User: The target is the GIY-YIG domain of UvrABC system protein C from Coxiella burnetii: TGSGVYQIQDAQGKVIYVGKARNLQKRVSSYFRRQLDSKTQAMMAQVQSIQTTITRNENEALLLEASFIKQFRPRYNV

The starting nanobody is: EVQLVESGGGVVQPGGSLRLSCAASGFTFSKRYMSWVRQAPGKGPEWVSSILSDGSNKYYADSVKGRFTISRDNSKNTLYLQMNSLRPEDTALYYCAREPTPLLRDIQKSSQGTLVTVSS

Modelled complex:
């Protein structure tokens, strides 16, 4: 898998978290492991779907992440 | 009351296949991601696979990728795990769970598990 941005969505289709990663598949899979902090556990209890967007490089991922955070104002990005 | 009833376990030889099922009740199954977690004798619980509520996003532990397939039927409130090319190290009690939890006893509140034994 490549670098990019992921959007975590709840049951109403709202984007509740936006993140970026050098390896999207590895980063997204880590959310299903044990030993999440309490905030991350609360977020994952609401998850319905996760959408990924592969980018050409890490700089593009950084810009796209910032754009999605501004657009969606996700509850768990603070 | 939330209940998760696993079935389909049994004894198979290495290289064999089994299909596990998990019948869910007491919650809105179609709105929750679901997971399979296993516990081998003498070991702590190990996450195996998860599937998001729409069924399109599936995730697997490295130890099972390419051999196991998770699926769900939201109309029947049922979660599945197709296990192919089974190995002795897959021997474990398999639980379905609404989400991964830090404690096995939380999983065991809703679920008894189904035993898979892979041995020649």
């Amino acid at each position: 898998t490549g670098s990019g941005v992921y959007q975590i969505q709840d049951a109403q289709g709202k984007v509740i978290y936006v993140g970026k990663a050098r390896n999207l598949q590895k980063r997204v899979s880590s959310y299903f492991r044990r030993q999440l902090d309490s905030k991350t556990q609360a977020m994952m209890a609401q998850v319905q779907s996760i959408q990924t967007t592969i980018t050409r490089n890490e700089n593009e991922a950084l810009l796209l992440e910032a754009s999605f955070i501004k657009q969606f104002r996700p509850r768990y990005n603070v | 009351e939330v209940q998760l009833v696993e079935s389909g376990g049994g004894v198979v030889q290495p290289g064999g296949s089994l299909r596990l099922s998990c019948a869910a009740s007491g919650f809105t199954f179609s709105k929750r991601y679901m997971s399979w977690v296993r516990q081998a004798p003498g070991k702590g619980p190990e996450w195996v696979s998860s599937i998001l509520s729409d069924g399109s996003n599936k995730y697997y532990a490295d130890s099972v990728k390419g051999r196991f397939t998770i699926s769900r039927d939201n109309s029947k409130n049922t979660l599945y795990l197709q296990m192919n090319s089974l190995r002795p190290e897959d021997t474990a009690l398999y639980y379905c769970a609404r989400e991964p939890t830090p404690l096995l006893r939380d999983i065991q509140k809703s679920s008894q598990g189904t035993l898979v034994t892979v041995s020649s």

Where do they meet?

Reply: The nanobody's Tyr33, Trp47, Ser50, Leu52, Tyr59 and Pro100 surround Phe32 on a target helix. Its CDR2 loop lies along the target strand from Gln48 to Ile50. Numbering is sequential along each chain, without an antibody scheme. All structures and binding changes here are computed predictions, not measurements.

User: Is Y33W+L52Y+Y59W a stronger or weaker binder than the start?

Reply: Weaker, by prediction. All three original side chains touch target Phe32, with Tyr33 also reaching Met44 and Val47, Leu52 the strand, and Tyr59 Val28. Larger rings may crowd this patch, but the mutant has no reliable pose to confirm that. The start remains the working design.

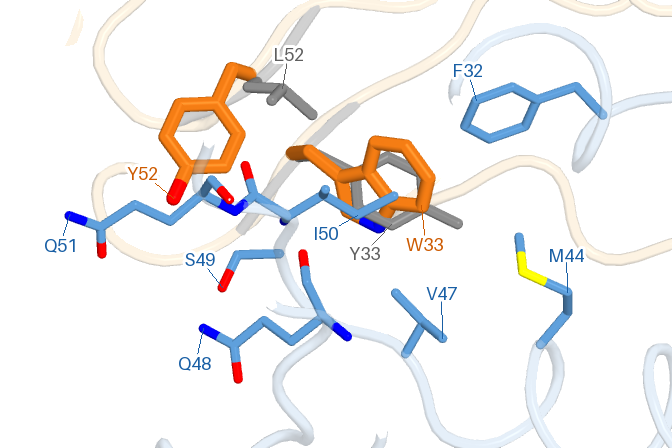
Y33W and L52Y near target Phe32, Met44 and Ile50, with the old binder laid onto the new pose, old side chains gray, new ones orange and target residues blue. Throughout, dashed lines are the polar contacts of just the one model drawn; the text goes by what most predictions agree on, which may be fewer bonds.

User: Evaluate how R32F+S50F+Y59L affects binding.

Reply: It is expected to underperform the working design. Binder Arg32 only grazes target Ala45, while Ser50 and Tyr59 lie against Phe32. The mutant cannot be placed confidently, so crowding at 50 and the lost ring at 59 are only possible causes.

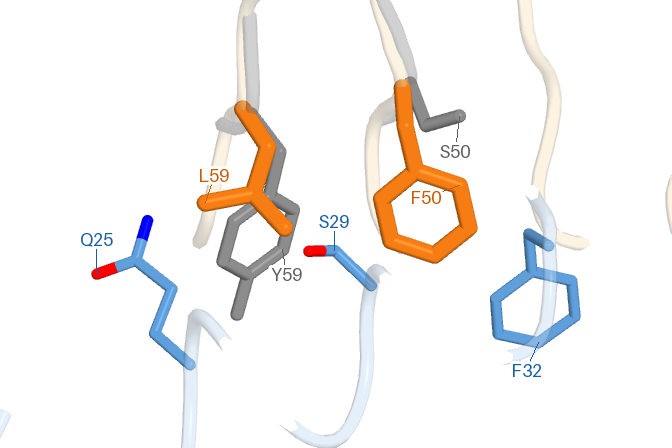
Y59L and S50F with target Gln25, Ser29 and Phe32, the old binder overlaid on the new pose.

User: What is the expected affinity change for Y33S+L52Y+T101Q?

Reply: A decrease. Binder Thr101 has no stable contact to lose, but serine at 33 removes a ring that covers a hydrophobic target patch, and tyrosine at 52 adds bulk beside the strand. Either could hurt, though the new pose is uncertain.

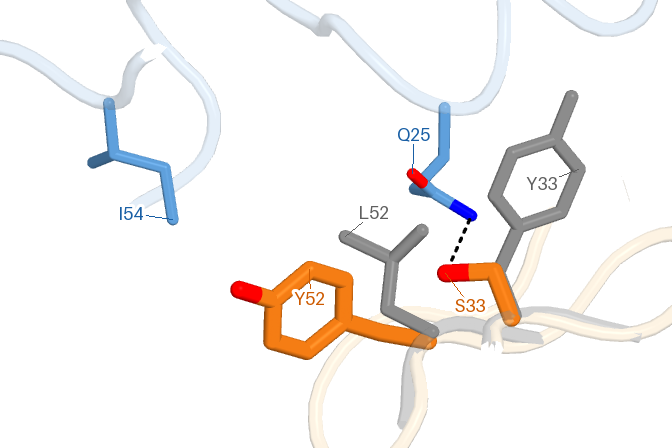
L52Y and Y33S with target Gln25 and Ile54, the old binder overlaid on the new pose.

User: Does P102L bind more strongly or more weakly than the working design?

Reply: More strongly, as modelled. In CDR3, Pro102 hardly reaches Arg34 on a target loop. Leucine rests against that arginine and hydrogen-bonds through its backbone to target Gln35, plausibly helped by a longer side chain and a backbone free of proline's ring. Binder Arg32 gains a hydrogen bond to the target's Ala45 backbone, and Pro100 trades Phe32 for Gln41. This becomes the working design.

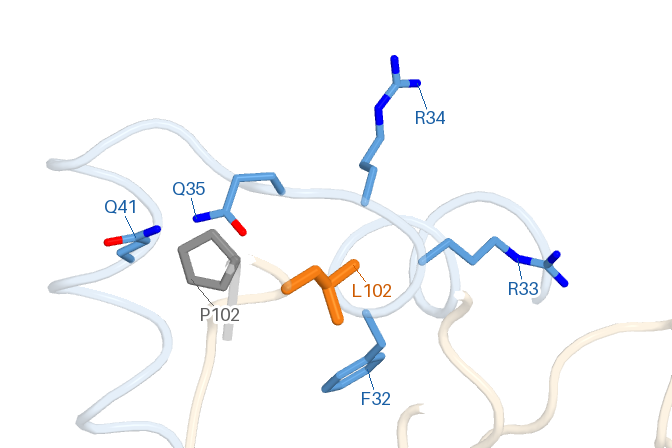
P102L beside target Arg34 and Gln35.

User: How does T101G+L102P+D106Y compare with it?

Reply: It is predicted to underperform. Glycine loses Thr101's hydrogen bond to target Gln35. Proline touches Gln35 but gives up leucine's backbone bond and Arg34 packing, while position 106 has no steady contact either way. These losses may outweigh gains elsewhere, including a hydrogen bond from binder Glu99 to target Gln41.

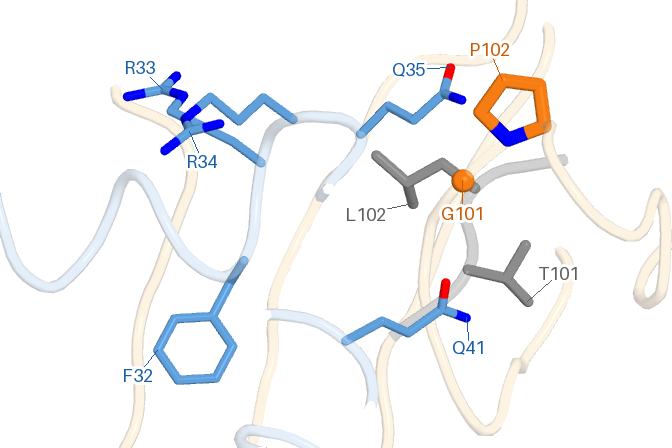
L102P and T101G near target Arg34, Gln35 and Gln41.

User: What affinity change is expected for K31M+P100L+L102Q?

Reply: A large decrease. Binder Lys31 only brushes target Val47, but Pro100 sits against Gln41, Met44 and Ala45, and Leu102 holds the target loop. Replacing both CDR3 residues may disrupt that fit, although no dependable pose shows how.

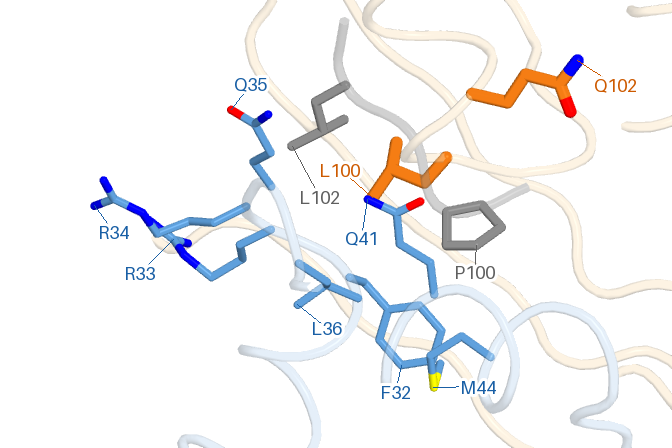
P100L and L102Q near target Arg34, Gln35, Gln41 and Met44.

User: Is T101S+L103N stronger or weaker than the working design?

Reply: Weaker, in the prediction. Serine keeps threonine's hydrogen bond to target Gln35, but Asn103 scarcely reaches that residue, which Leu103 packs against. Binder Leu102 also loses its Arg34 packing and Arg32 its Ala45 bond. A looser hold on the target loop may be responsible, despite added CDR2 contacts.

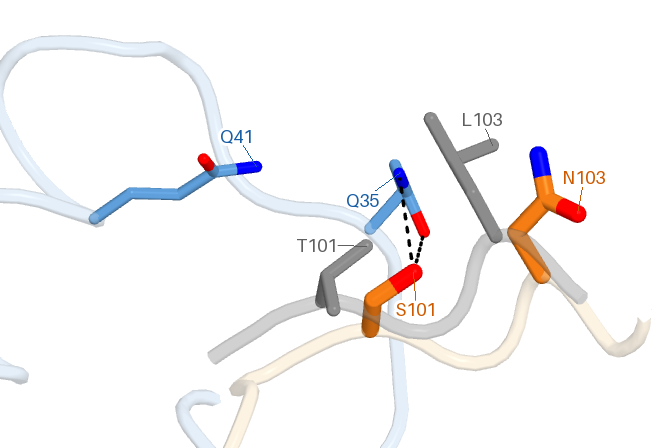
T101S and L103N beside target Gln35 and Gln41.

User: Evaluate S53K+L103S+R105L against the working design.

Reply: It is predicted to fall far short. Binder Ser53 lightly touches target Val47 and Gln48, Leu103 leans on Gln35, and Arg105 has no stable partner. A long, charged lysine may fit poorly by the strand, and serine may sacrifice the loop packing, but the mutant's placement is unresolved.

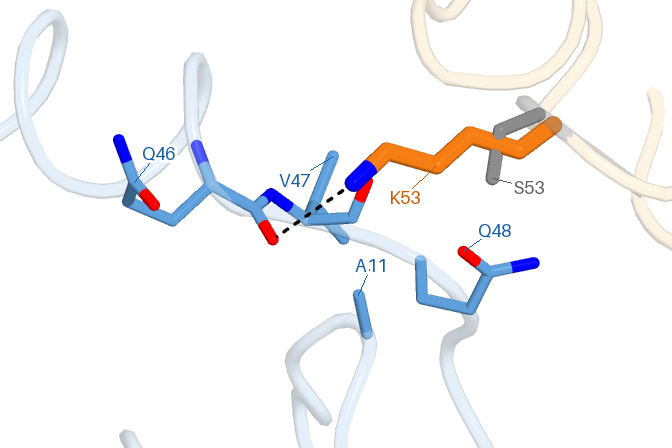
S53K near target Gln46, Val47 and Gln48.

User: What should happen to affinity with L102A+R105K+D106N?

Reply: A decrease is expected. Ala102 touches target Gln35 but lacks leucine's Arg34 packing and backbone bond, and binder Arg32 loses its Ala45 bond. Positions 105 and 106 make no steady contact before or after. New contacts form elsewhere, yet the result suggests that simply avoiding proline at 102 is not enough.

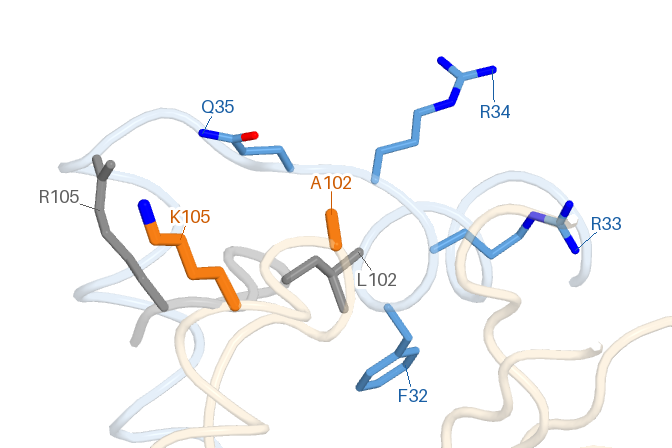
L102A and R105K with target Arg34 and Gln35.

User: Is R32S+N57W+P100L a stronger or weaker binder?

Reply: Much weaker, as computed. It replaces binder Arg32, which bonds to the target's Ala45 backbone, Asn57, which skims Ser49 and Ile50, and Pro100, which lies against Gln41, Met44 and Ala45. No trustworthy pose emerges. P100L again accompanies a large drop, but its own effect is not isolated.

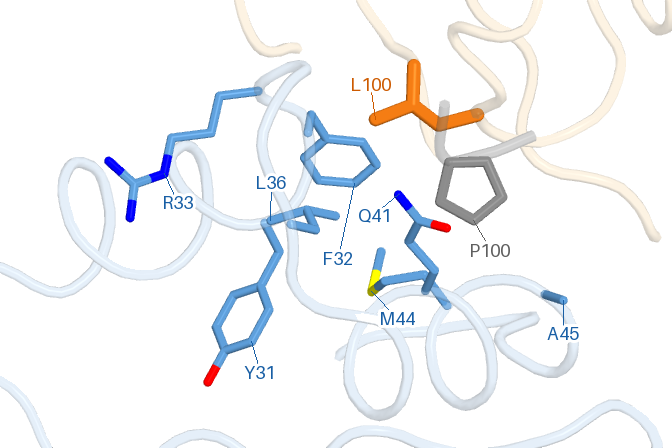
P100L among target Phe32, Gln41, Met44 and Ala45.

User: Assess how P100N+I107L+Q108R affects this binder.

Reply: It is expected to outperform the working design. In place of proline's contacts, Asn100 packs against target Phe32 and hydrogen-bonds to the backbones of Phe32 and Arg34. A small amide suits exposed backbone, and neither 107 nor 108 holds the target before or after, so Asn100 is the likeliest contributor. Binder Asp54 also gains a backbone bond with target Gln48, while the hydrogen bonds from Arg32 and Leu102 disappear, suggesting neither is essential. All three changes carry forward.

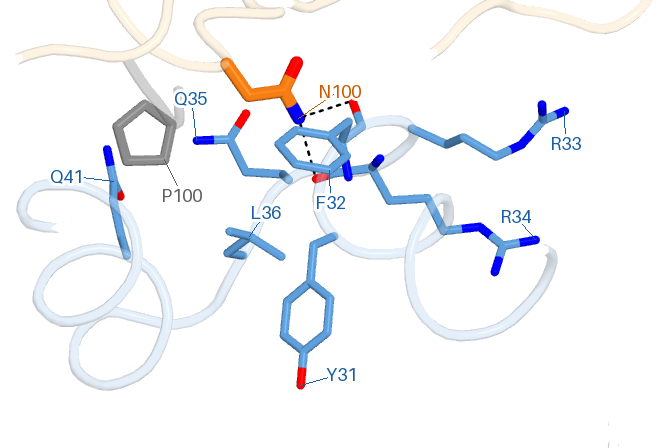
P100N beside target Phe32, Arg33 and Arg34.

User: What is the expected affinity change for S50L+N100S?

Reply: A steep decrease. Binder Ser50 and Asn100 both touch target Phe32. Leucine may be too bulky at 50, and serine too short to keep asparagine's hydrogen bonds, though the pose is too uncertain to tell.

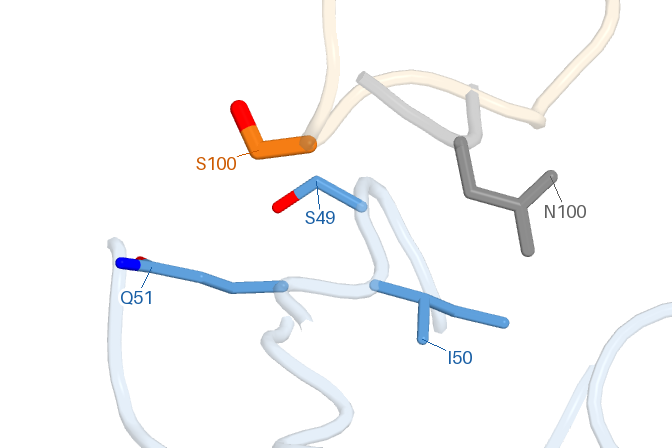
N100S with target Ser49, Ile50 and Gln51, the old binder overlaid on the new pose.

User: Is S53P+S56I stronger or weaker than the working design?

Reply: Far stronger, by prediction. Binder Ser53 rests on target Gln48, whereas proline covers Val47 as well. Position 56 has no lasting contact as serine or isoleucine. Proline may stiffen CDR2 in a shape that fits the strand, but the contacts alone do not explain so large a gain. Both changes join the working design.

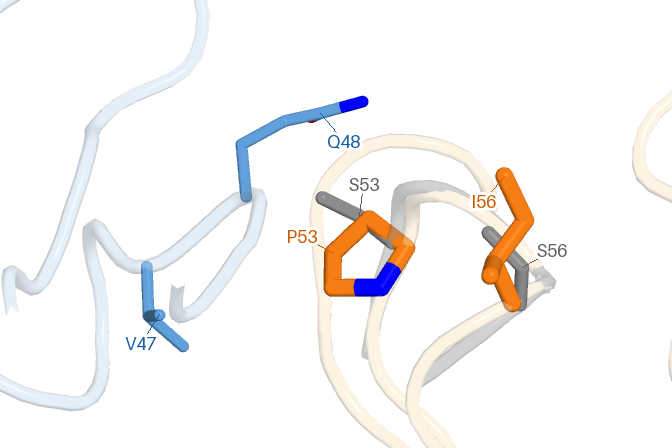
S53P and S56I with target Val47 and Gln48.

User: Evaluate how Y59F affects binding.

Reply: It is predicted to roughly match the working design. Either ring lies against target Val28 and Phe32, suggesting the hydroxyl is dispensable. Phenylalanine also reaches target Ser29, binder Trp47 bonds to the Phe32 backbone, and Leu103 meets Gln35, without a clear benefit. Tyr59 stays.

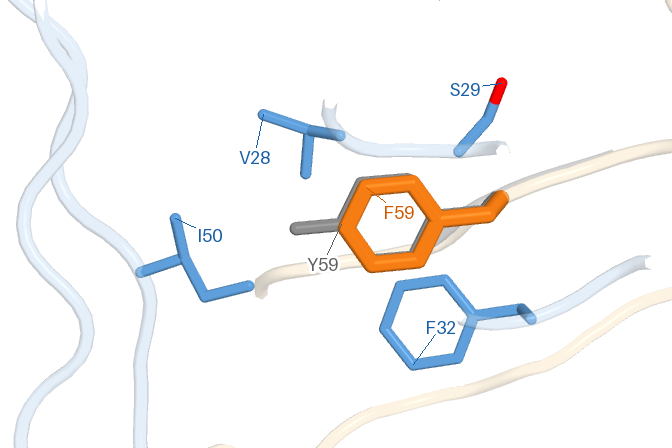
Y59F beside target Val28, Ser29 and Phe32.

User: Which design ranks best overall?

Reply: The one carrying S53P+S56I+P100N+P102L+I107L+Q108R, with a confidently modelled interface and predicted binding far better than the start: EVQLVESGGGVVQPGGSLRLSCAASGFTFSKRYMSWVRQAPGKGPEWVSSILPDGINKYYADSVKGRFTISRDNSKNTLYLQMNSLRPEDTALYYCARENTLLLRDLRKSSQGTLVTVSS

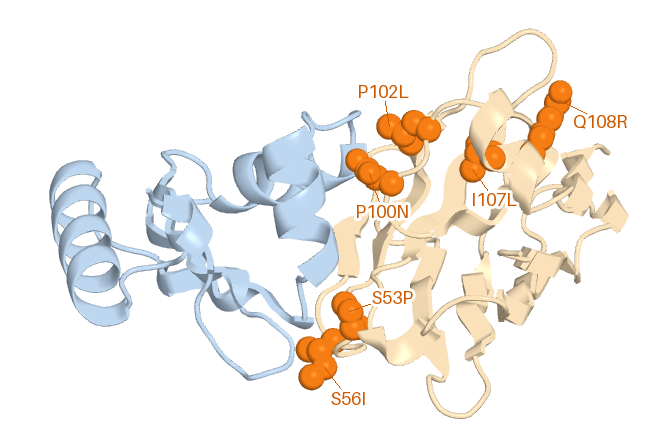
The final complex, with the target pale blue, the binder pale orange and side chains that differ from the start as orange spheres.

User: What does this target want from a binder?

Reply: The predictions favor enclosing target Phe32 with the binder's aromatic Tyr33 and Trp47, small Ser50, aliphatic Leu52, and tyrosine or phenylalanine at 59. Along the target strand, they favor Pro53 against Val47 and Gln48, with Asp54 and Asn57 hydrogen-bonding to target backbone. At the target loop, they favor a small amide at 100 that reaches the Arg34 backbone, and leucine at 102 against that same residue, the only gain traced to a single change.

They disfavor mutants with extra bulk at binder positions 33, 50 or 52, lysine at 53, leucine or serine at 100, or small polar residues at 33 or 103, although these changes all come in combinations. At 102, the evidence against proline is direct.